# Pairing a minibinder with the strands of a carbon-nitrogen hydrolase

An exposed β-strand poses two chemical problems at once: its backbone needs hydrogen-bond partners, and its nonpolar side chains need cover from water. This site, on a carbon-nitrogen hydrolase family protein from Bacillota, offered two such stretches, rich in methionine and isoleucine and bordered by polar and charged residues.

Target sequence: MQIAMMQMAMSMDMEQNLQVSYDAVKKAAGADLLFFPEVQHMPFLPQYRAEELPERWGIERESYLLEPDDPRVTAFYELARQTHTILSPNLYLQIQGRPYDTSLFIDESGKLLGRSAMVHVTSAPQFYELEYYTPSPEGFQAYDTPWGKIGIVICFDRHLPESIRTCAARGAELILIPTAT

Starting 66-residue minibinder: MKEIELPNGYFVAIGKIKNDDYEIEYELDEDDRVIRLDVFEDGKKVLRAYVFESDDDGNELIKLDL

The predicted pose of the binder on its target:
């Protein structure tokens, strides 16, 4: 099994970050799976309180919040199908009216197998994540692939023993850990 | 499962690595950045991770051979 991982230097320009992400799928052609950094379409805004964003950069946190059916999100399904590559993007998504730090798991046919959202959302200096993300009520999942089950544990969740243990108990043999750097 | 830090500070956890006595060999560039790592368990390579694409804007692609 060959996995590709994208490291990105995200800018304030969401359209540019997304285009870099789409281009990475082609550059990683031949890999069985490609996964991406945490909230790949935006800089790590939770470094700041949400109230600081208008004055600092003329934005709101909602400026980057996407719907799951947005063409910019569903483009990853088509890219997975076209390249025959499993894709796991991580995006800031509004799901049923609530914002989440969300990994998608898209199979090589372009089918969404599921979503994994951050469970243990932090509130600390430089990590005001509770001002941006809703804690996931759904816990940790494992996704079926031809190479076995793959889990996702987002960023801070890796520090909590139950995160990796739950994925392993569900049969995961590999866990992807998208992180903001 | 063993958590492995990849080049550029990202992580994966791998169930195939079962022993705490695995060894890691690193390759560094001229700026002492990790550009490849190999993980060995009982003398057998069980993982390779390496930087295979980079650009002038700080974006990189890393491949993992399992």
């Amino acid at each position: 099994m060959q996995i590709a991982m994208m490291q990105m230097a995200m800018s304030m320009d969401m359209e540019q970050n997304l285009q870099v992400s789409y281009d990475a799928v082609k550059k990683a052609a031949g890999a069985d799976l490609l996964f991406f950094p945490e909230v790949q379409h935006m800089p790590f805004l939770p470094q700041y309180r949400a109230e600081e964003l208008p004055e600092r950069w003329g934005i709101e946190r909602e400026s980057y919040l996407l719907e799951p059916d947005d063409p910019r999100v569903t483009a990853f399904y088509e890219l997975a199908r076209q390249t025959h590559t499993i894709l796991s993007p991580n995006l800031y998504l509004q799901i049923q009216g609530r914002p989440y730090d969300t990994s998608l798991f898209i199979d090589e046919s372009g089918k969404l197998l599921g979503r994994s959202a951050m469970v243990h959302v932090t509130s600390a200096p430089q990590f005001y994540e509770l001002e941006y993300y809703t804690p996931s009520p759904e816990g940790f999942q494992a996704y079926d692939t031809p190479w076995g089950k793959i889990g996702i544990v987002i960023c801070f969740d890796r520090h909590l023993p139950e995160s990796i243990r739950t994925c392993a108990a569900r049969g995961a043999e590999l866990i992807l850990i998208p992180t903001a750097t | 499962m063993k958590e492995i830090e990849l080049p550029n500070g990202y992580f994966v956890a791998i169930g195939k690595i079962k022993n705490d006595d695995y060894e890691i060999e690193y390759e560094l560039d001229e700026d002492d950045r990790v550009i490849r790592l190999d993980v060995f368990e009982d003398g057998k390579k069980v993982l390779r991770a390496y930087v295979f694409e980079s650009d002038d804007d700080g974006n990189e692609l890393i491949k993992l051979d399992l």

Every structure and outcome here came from a prediction model, and none from an assay.

The binder's sixth strand paired with the target from Met1 to Gln7, while its second strand and the following loop ran along the target from Glu173 to Ile177. Each trial was built on the best design so far, called the reference, and compared with it.

## Trial 1: Positions 3 and 61

With leucine in place of Glu3 and arginine in place of Leu61, the binder scored far below the starting design. Glu3 had formed a salt bridge with target Arg158, and Leu61 had rested against target Met6, Lys27 and Ala28. Leu3 only grazed the target, while Arg61 hydrogen-bonded to the backbone of target Lys27 and kept Ala28 but left Met6. Either loss could have mattered, and both mutations were dropped.

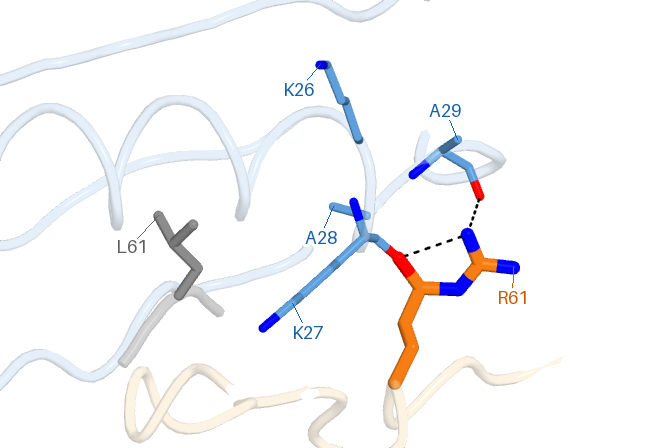
Arginine in place of Leu61 near target Lys27 and Ala28, with the old binder overlaid on the new pose (old side chain gray, new orange, target residues blue). In every panel, a dashed line is a polar contact in that particular model; some don't hold up in repeat predictions, and the text doesn't count them.

## Trial 2: Position 64

Isoleucine in place of Leu64 ranked higher. This sixth-strand residue kept its backbone hydrogen bond to target Ile3 and now also packed against it. Elsewhere, binder Glu53 gained a salt bridge with target Lys27. Isoleucine's β-branched side chain favors strands, which may have helped it settle here. This design became the reference.

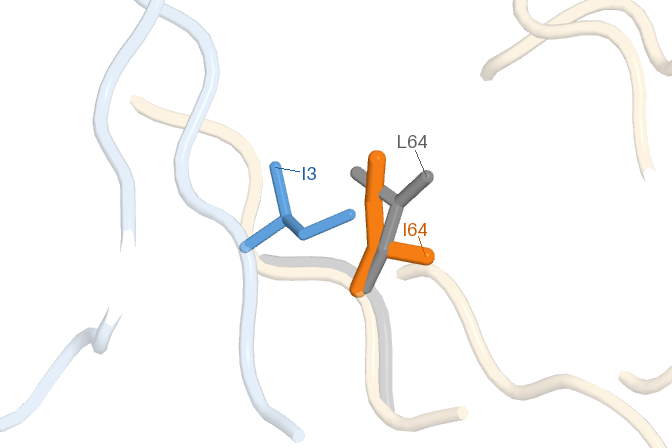
Isoleucine in place of Leu64, beside target Ile3.

## Trial 3: Positions 61 and 62

Alanine in place of Leu61, together with leucine in place of Ile62, made the binder less likely to bind, by the model. Leu62 preserved the backbone bond to target Met5, but Ala61 made only slight contact where leucine had spanned target Met6, Lys27 and Ala28. A methyl group was probably too small for that patch, though the mutations were not tested apart. Neither was kept.

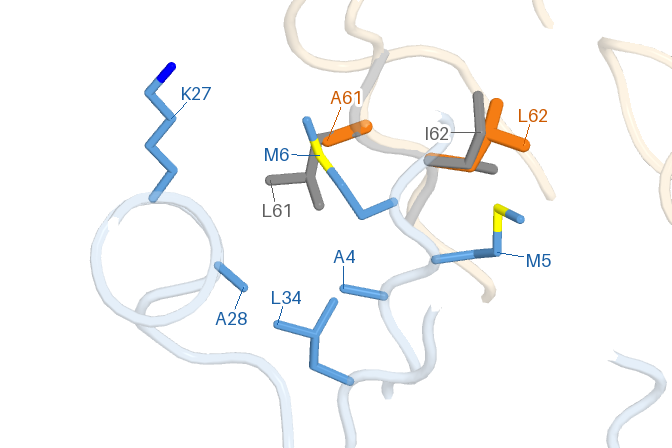
Alanine in place of Leu61 and leucine in place of Ile62, near target Met5, Met6, Lys27 and Ala28.

## Trial 4: Positions 64 and 66

A design with methionine in place of Ile64 and arginine in place of Leu66 ranked far lower. The end of the sixth strand lost its backbone bonds to target Ile3 and Met1, along with its packing on Ile3. Met64 merely brushed the target, and Arg66 found no stable partner. Long, flexible side chains, one of them charged, seemed a poor match for this nonpolar edge, and the reference stood.

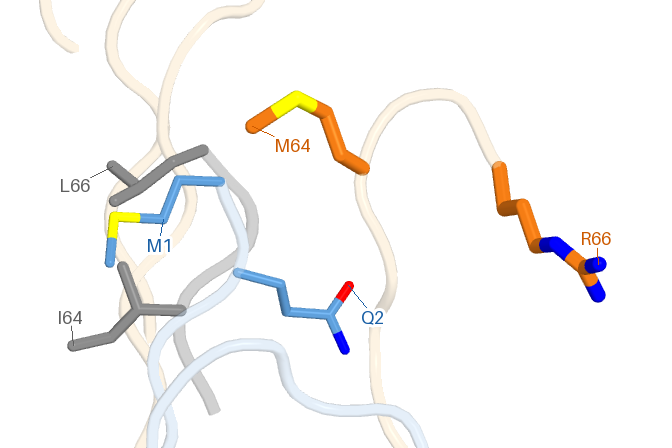
Methionine in place of Ile64 and arginine in place of Leu66 near target Met1 and Gln2, with the old binder overlaid on the new pose.

## Trial 5: Position 66

Isoleucine in place of Leu66 scored about level with the reference. The binder's last residue kept its backbone bond to target Met1 and shifted its packing from target Ile3 to Leu174. One nonpolar contact apparently substituted for another, and leucine stayed.

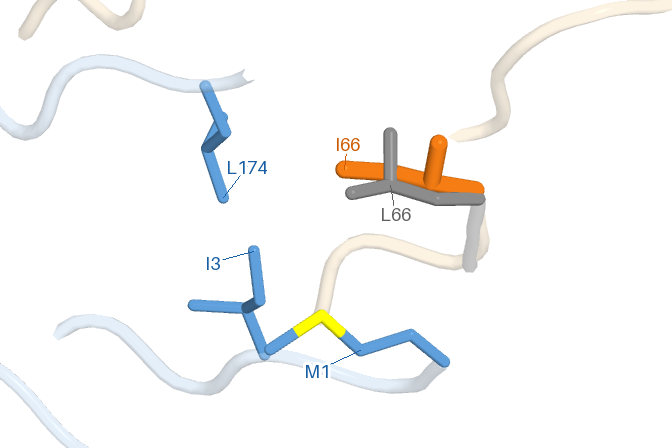
Isoleucine in place of Leu66, among target Met1, Ile3 and Leu174.

## Trial 6: Positions 53 and 64

Aspartate in place of Glu53 and asparagine in place of Ile64 left the binder far less likely to bind, by the model. The shorter acid made no salt bridge with target Lys27, and polar Asn64 had no lasting target contact. The pose shifted, with binder Arg48 taking over the backbone bonds to target Met1 and Ile3. Removing the nonpolar side chain at 64 plausibly loosened the original pairing, although Asp53 may have contributed. Both were discarded.

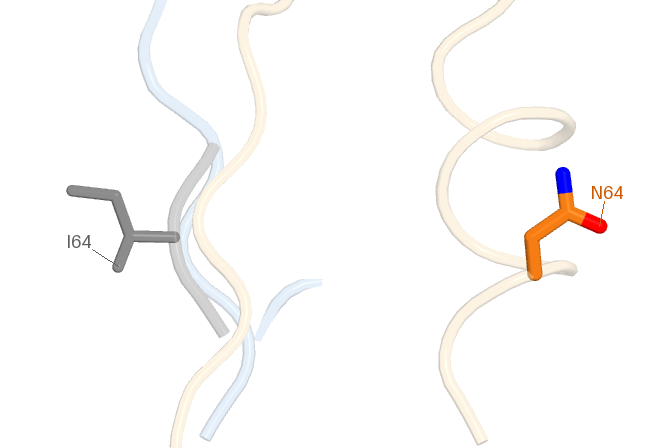
Asparagine in place of Ile64, with the old binder overlaid on the new pose and no target residue close enough to draw.

## Trial 7: Positions 10 and 52

The binder ranked lower with aspartate in place of Tyr10 and proline in place of Phe52. On the second strand, Tyr10 had reached target Met5, Gln7, Pro37, Thr179 and Thr181; Asp10 retained Met5 and hydrogen-bonded to Thr179. Phe52 had hardly met the target, but proline lacks a backbone NH and may have disturbed the binder's fifth strand, where neighboring Glu53 lost its salt bridge. Neither mutation was retained.

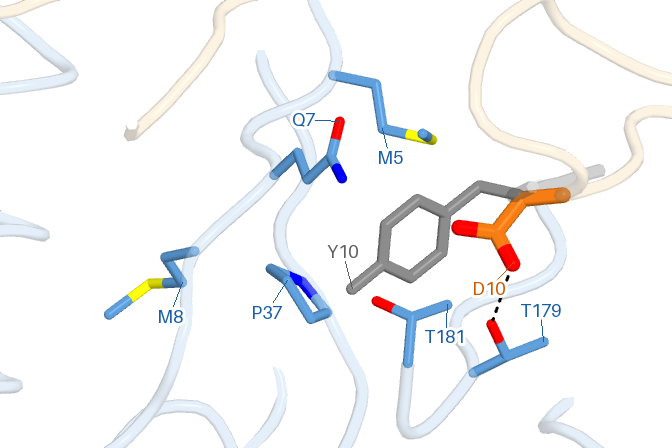
Aspartate in place of Tyr10, near target Met5, Gln7, Pro37 and Thr179.

## Trial 8: Position 10

Leucine in place of Tyr10, on its own, scored below the reference. It packed on target Met5 and Thr179 but gave up Gln7, Pro37 and Thr181, and the binder's Glu53 salt bridge also disappeared. A shorter, purely nonpolar side chain seemed to serve this partly polar pocket less well, so tyrosine remained.

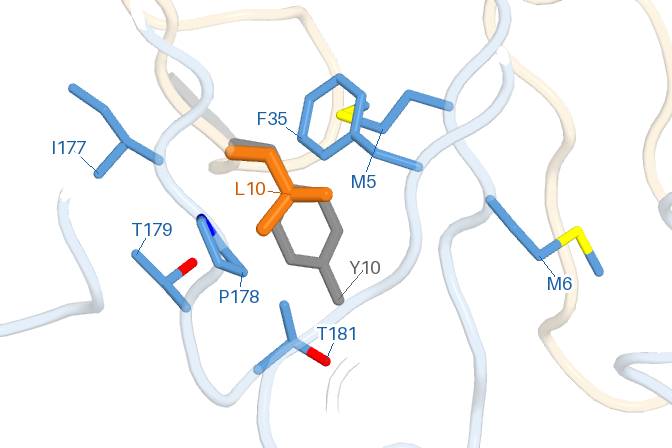
Leucine in place of Tyr10, near target Met5, Thr179 and Thr181.

## Trial 9: Position 65

With alanine in place of Asp65, the design was less likely to bind, by the model. Aspartate had hydrogen-bonded to target Gln2, which a methyl group cannot do. Binder Tyr50 and Lys63 lost their contacts with Gln2 too, and Glu53 its salt bridge. Asp65 may therefore have organized a small cluster around that glutamine, and it was kept.

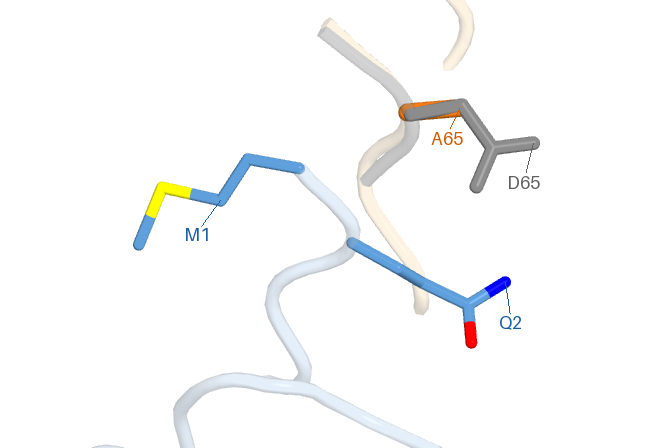
Alanine in place of Asp65, beside target Met1 and Gln2.

## Trial 10: Positions 58 and 59

Phenylalanine in place of Gly58, combined with isoleucine in place of Asn59, scored far below the reference. Asn59, early in the sixth strand, had packed on target Met6 and hydrogen-bonded to the backbone of Ala9; Ile59 exchanged both for contact with target Val20. Phe58 added bulk without real packing. The lost bond could explain the drop, as could losing glycine's backbone freedom. The reference was unchanged.

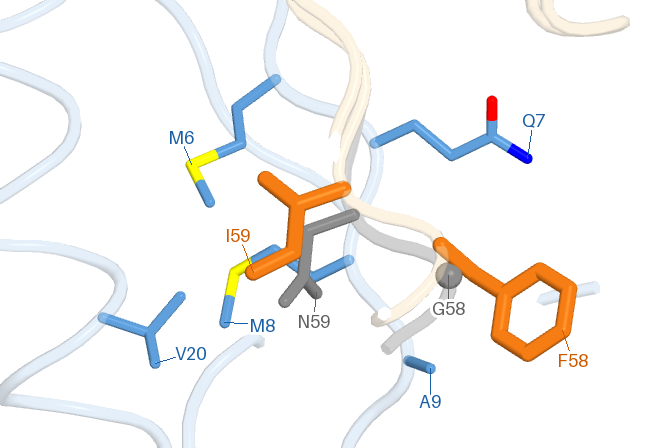
Phenylalanine in place of Gly58 and isoleucine in place of Asn59, near target Met6, Ala9 and Val20.

## Trial 11: Positions 8 and 10

Serine in place of Asn8 and glutamine in place of Tyr10 made the binder more likely to bind, by the model. Gln10 still packed on target Met5, Pro37 and Thr179, and added hydrogen bonds to Gln7 and the backbone of Thr179. Its combination of reach and a polar tip, which neither aspartate nor leucine had offered, plausibly suited the pocket. In the adjacent loop, Ser8 bonded to target Gln7 through its backbone and may share the credit. Both mutations entered the new reference.

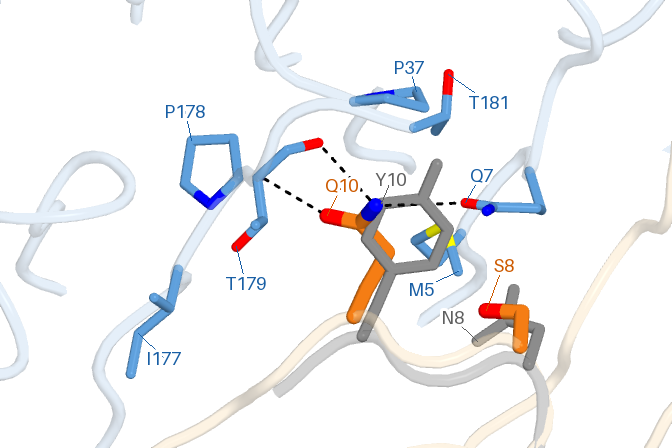
Serine in place of Asn8 and glutamine in place of Tyr10, near target Met5, Gln7, Pro37 and Thr179.

## Trial 12: Positions 3 and 15

Isoleucine in place of Glu3, with aspartate in place of Gly15, ranked about the same. Ile3 lost the salt bridge but packed on target Arg158, Ile164 and Ile177, while Asp15 kept the backbone bond to target Glu173. The salt bridge thus looked replaceable by packing, hinting that the first trial had suffered from Arg61 or from Leu3's weak contact. Neither mutation was adopted.

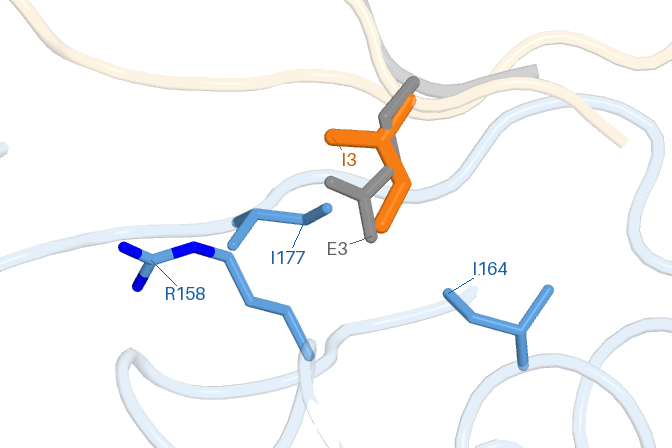
Isoleucine in place of Glu3, against target Arg158, Ile164 and Ile177.

## Trial 13: Position 15

Asparagine in place of Gly15 scored much like the reference. This loop residue held its backbone bond to target Glu173 and added some packing there, without evident benefit. The main chain appeared to do the work, and glycine stayed.

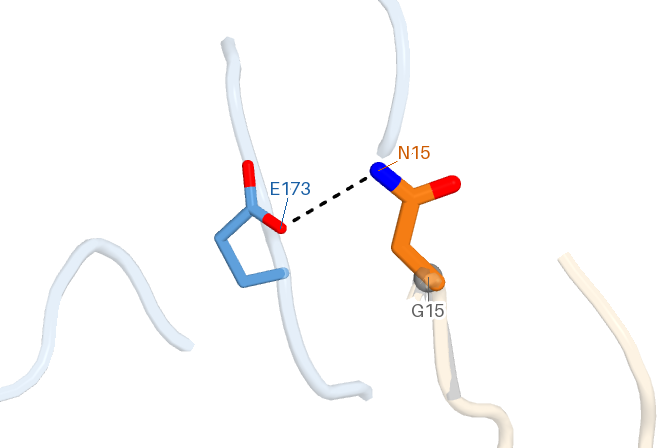
Asparagine in place of Gly15, beside target Glu173.

## Trial 14: Positions 15 and 63

With aspartate in place of Gly15 and isoleucine in place of Lys63, the binder was about as likely to bind, by the model. Asp15 again bonded to target Glu173. Ile63 packed on target Gln2, as lysine had, and also reached Ala4, while binder Ser8 lost its bond to target Gln7. Lysine's charge seemed unnecessary, but the pair was not carried forward.

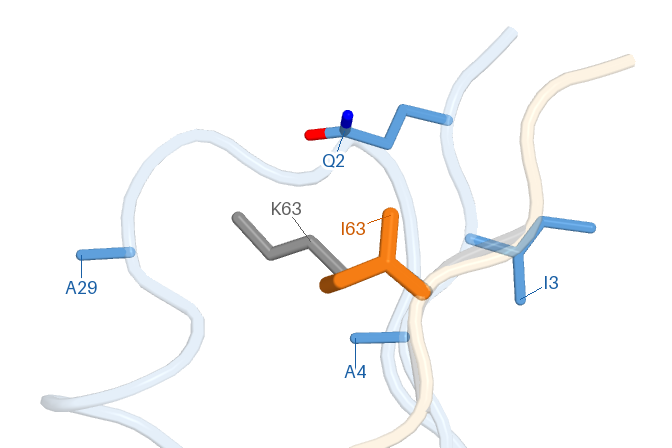
Isoleucine in place of Lys63, near target Gln2 and Ala4.

## Trial 15: Position 52

Methionine in place of Phe52 left the ranking essentially unchanged. Phenylalanine had only skimmed target Lys27, and methionine made no persistent contact, so there was probably little to lose. The reference kept Phe52.

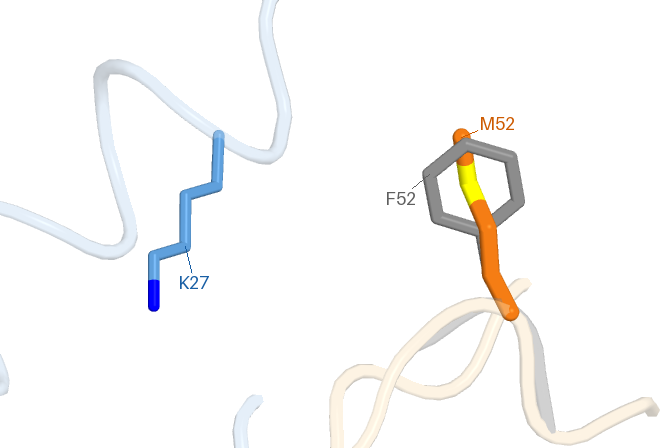
Methionine in place of Phe52, near target Lys27.

## Trial 16: Position 8

Threonine in place of Ser8 scored on a par with the reference. It kept both the backbone bond and the packing with target Gln7, so the loop apparently had room for an extra methyl group. Serine was retained.

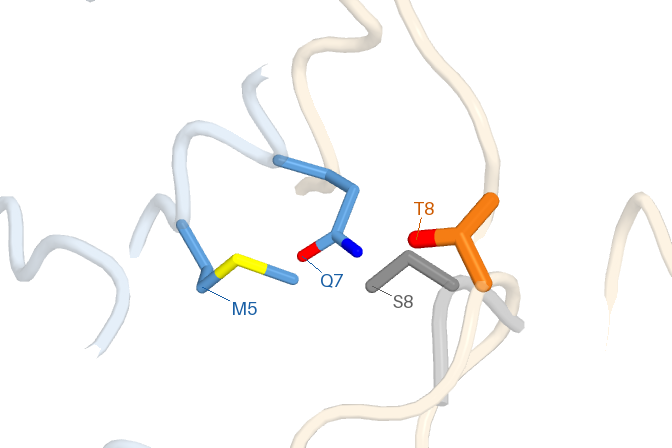
Threonine in place of Ser8, near target Met5 and Gln7.

## What this target wanted from a binder

The best design came from trial 11 and carried serine in place of Asn8, glutamine in place of Tyr10 and isoleucine in place of Leu64. It ranked far higher than the start, with a confidently predicted interface.

Final sequence: MKEIELPSGQFVAIGKIKNDDYEIEYELDEDDRVIRLDVFEDGKKVLRAYVFESDDDGNELIKIDL

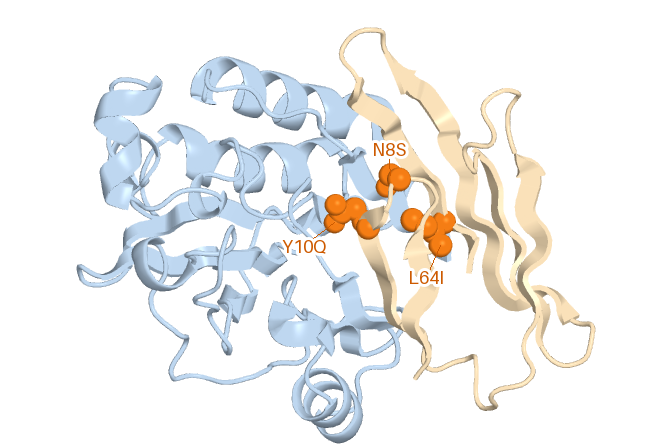
The final complex, with the target pale blue, the binder pale orange and the side chains that differ from the start as orange spheres.

The predictions favored intact backbone pairing along both target stretches, through binder positions 11, 13 and 15 on one side and 60, 62, 64 and 66 on the other. Over this framework they favored branched nonpolar side chains: isoleucine at 64 against target Ile3, leucine or isoleucine at 66, and leucine at 61 against target Met6, Lys27 and Ala28.

At the polar margins, they favored glutamine at 10, alongside serine or threonine at 8, to engage target Gln7 and Thr179, and aspartate at 65 for target Gln2. The best design also kept Asn59 against the backbone of target Ala9 and Glu53 against target Lys27, though neither was tested alone. Binder positions 3, 15, 52 and 63 tolerated some substitutions.

The clearest things to avoid were leucine at 10 and alanine at 65. On the weaker evidence of paired mutations, the predictions also disfavored shrinking or charging position 61, flexible or polar replacements at 64 and 66, aspartate at 10 with proline at 52, and bulky nonpolar residues at 58 and 59.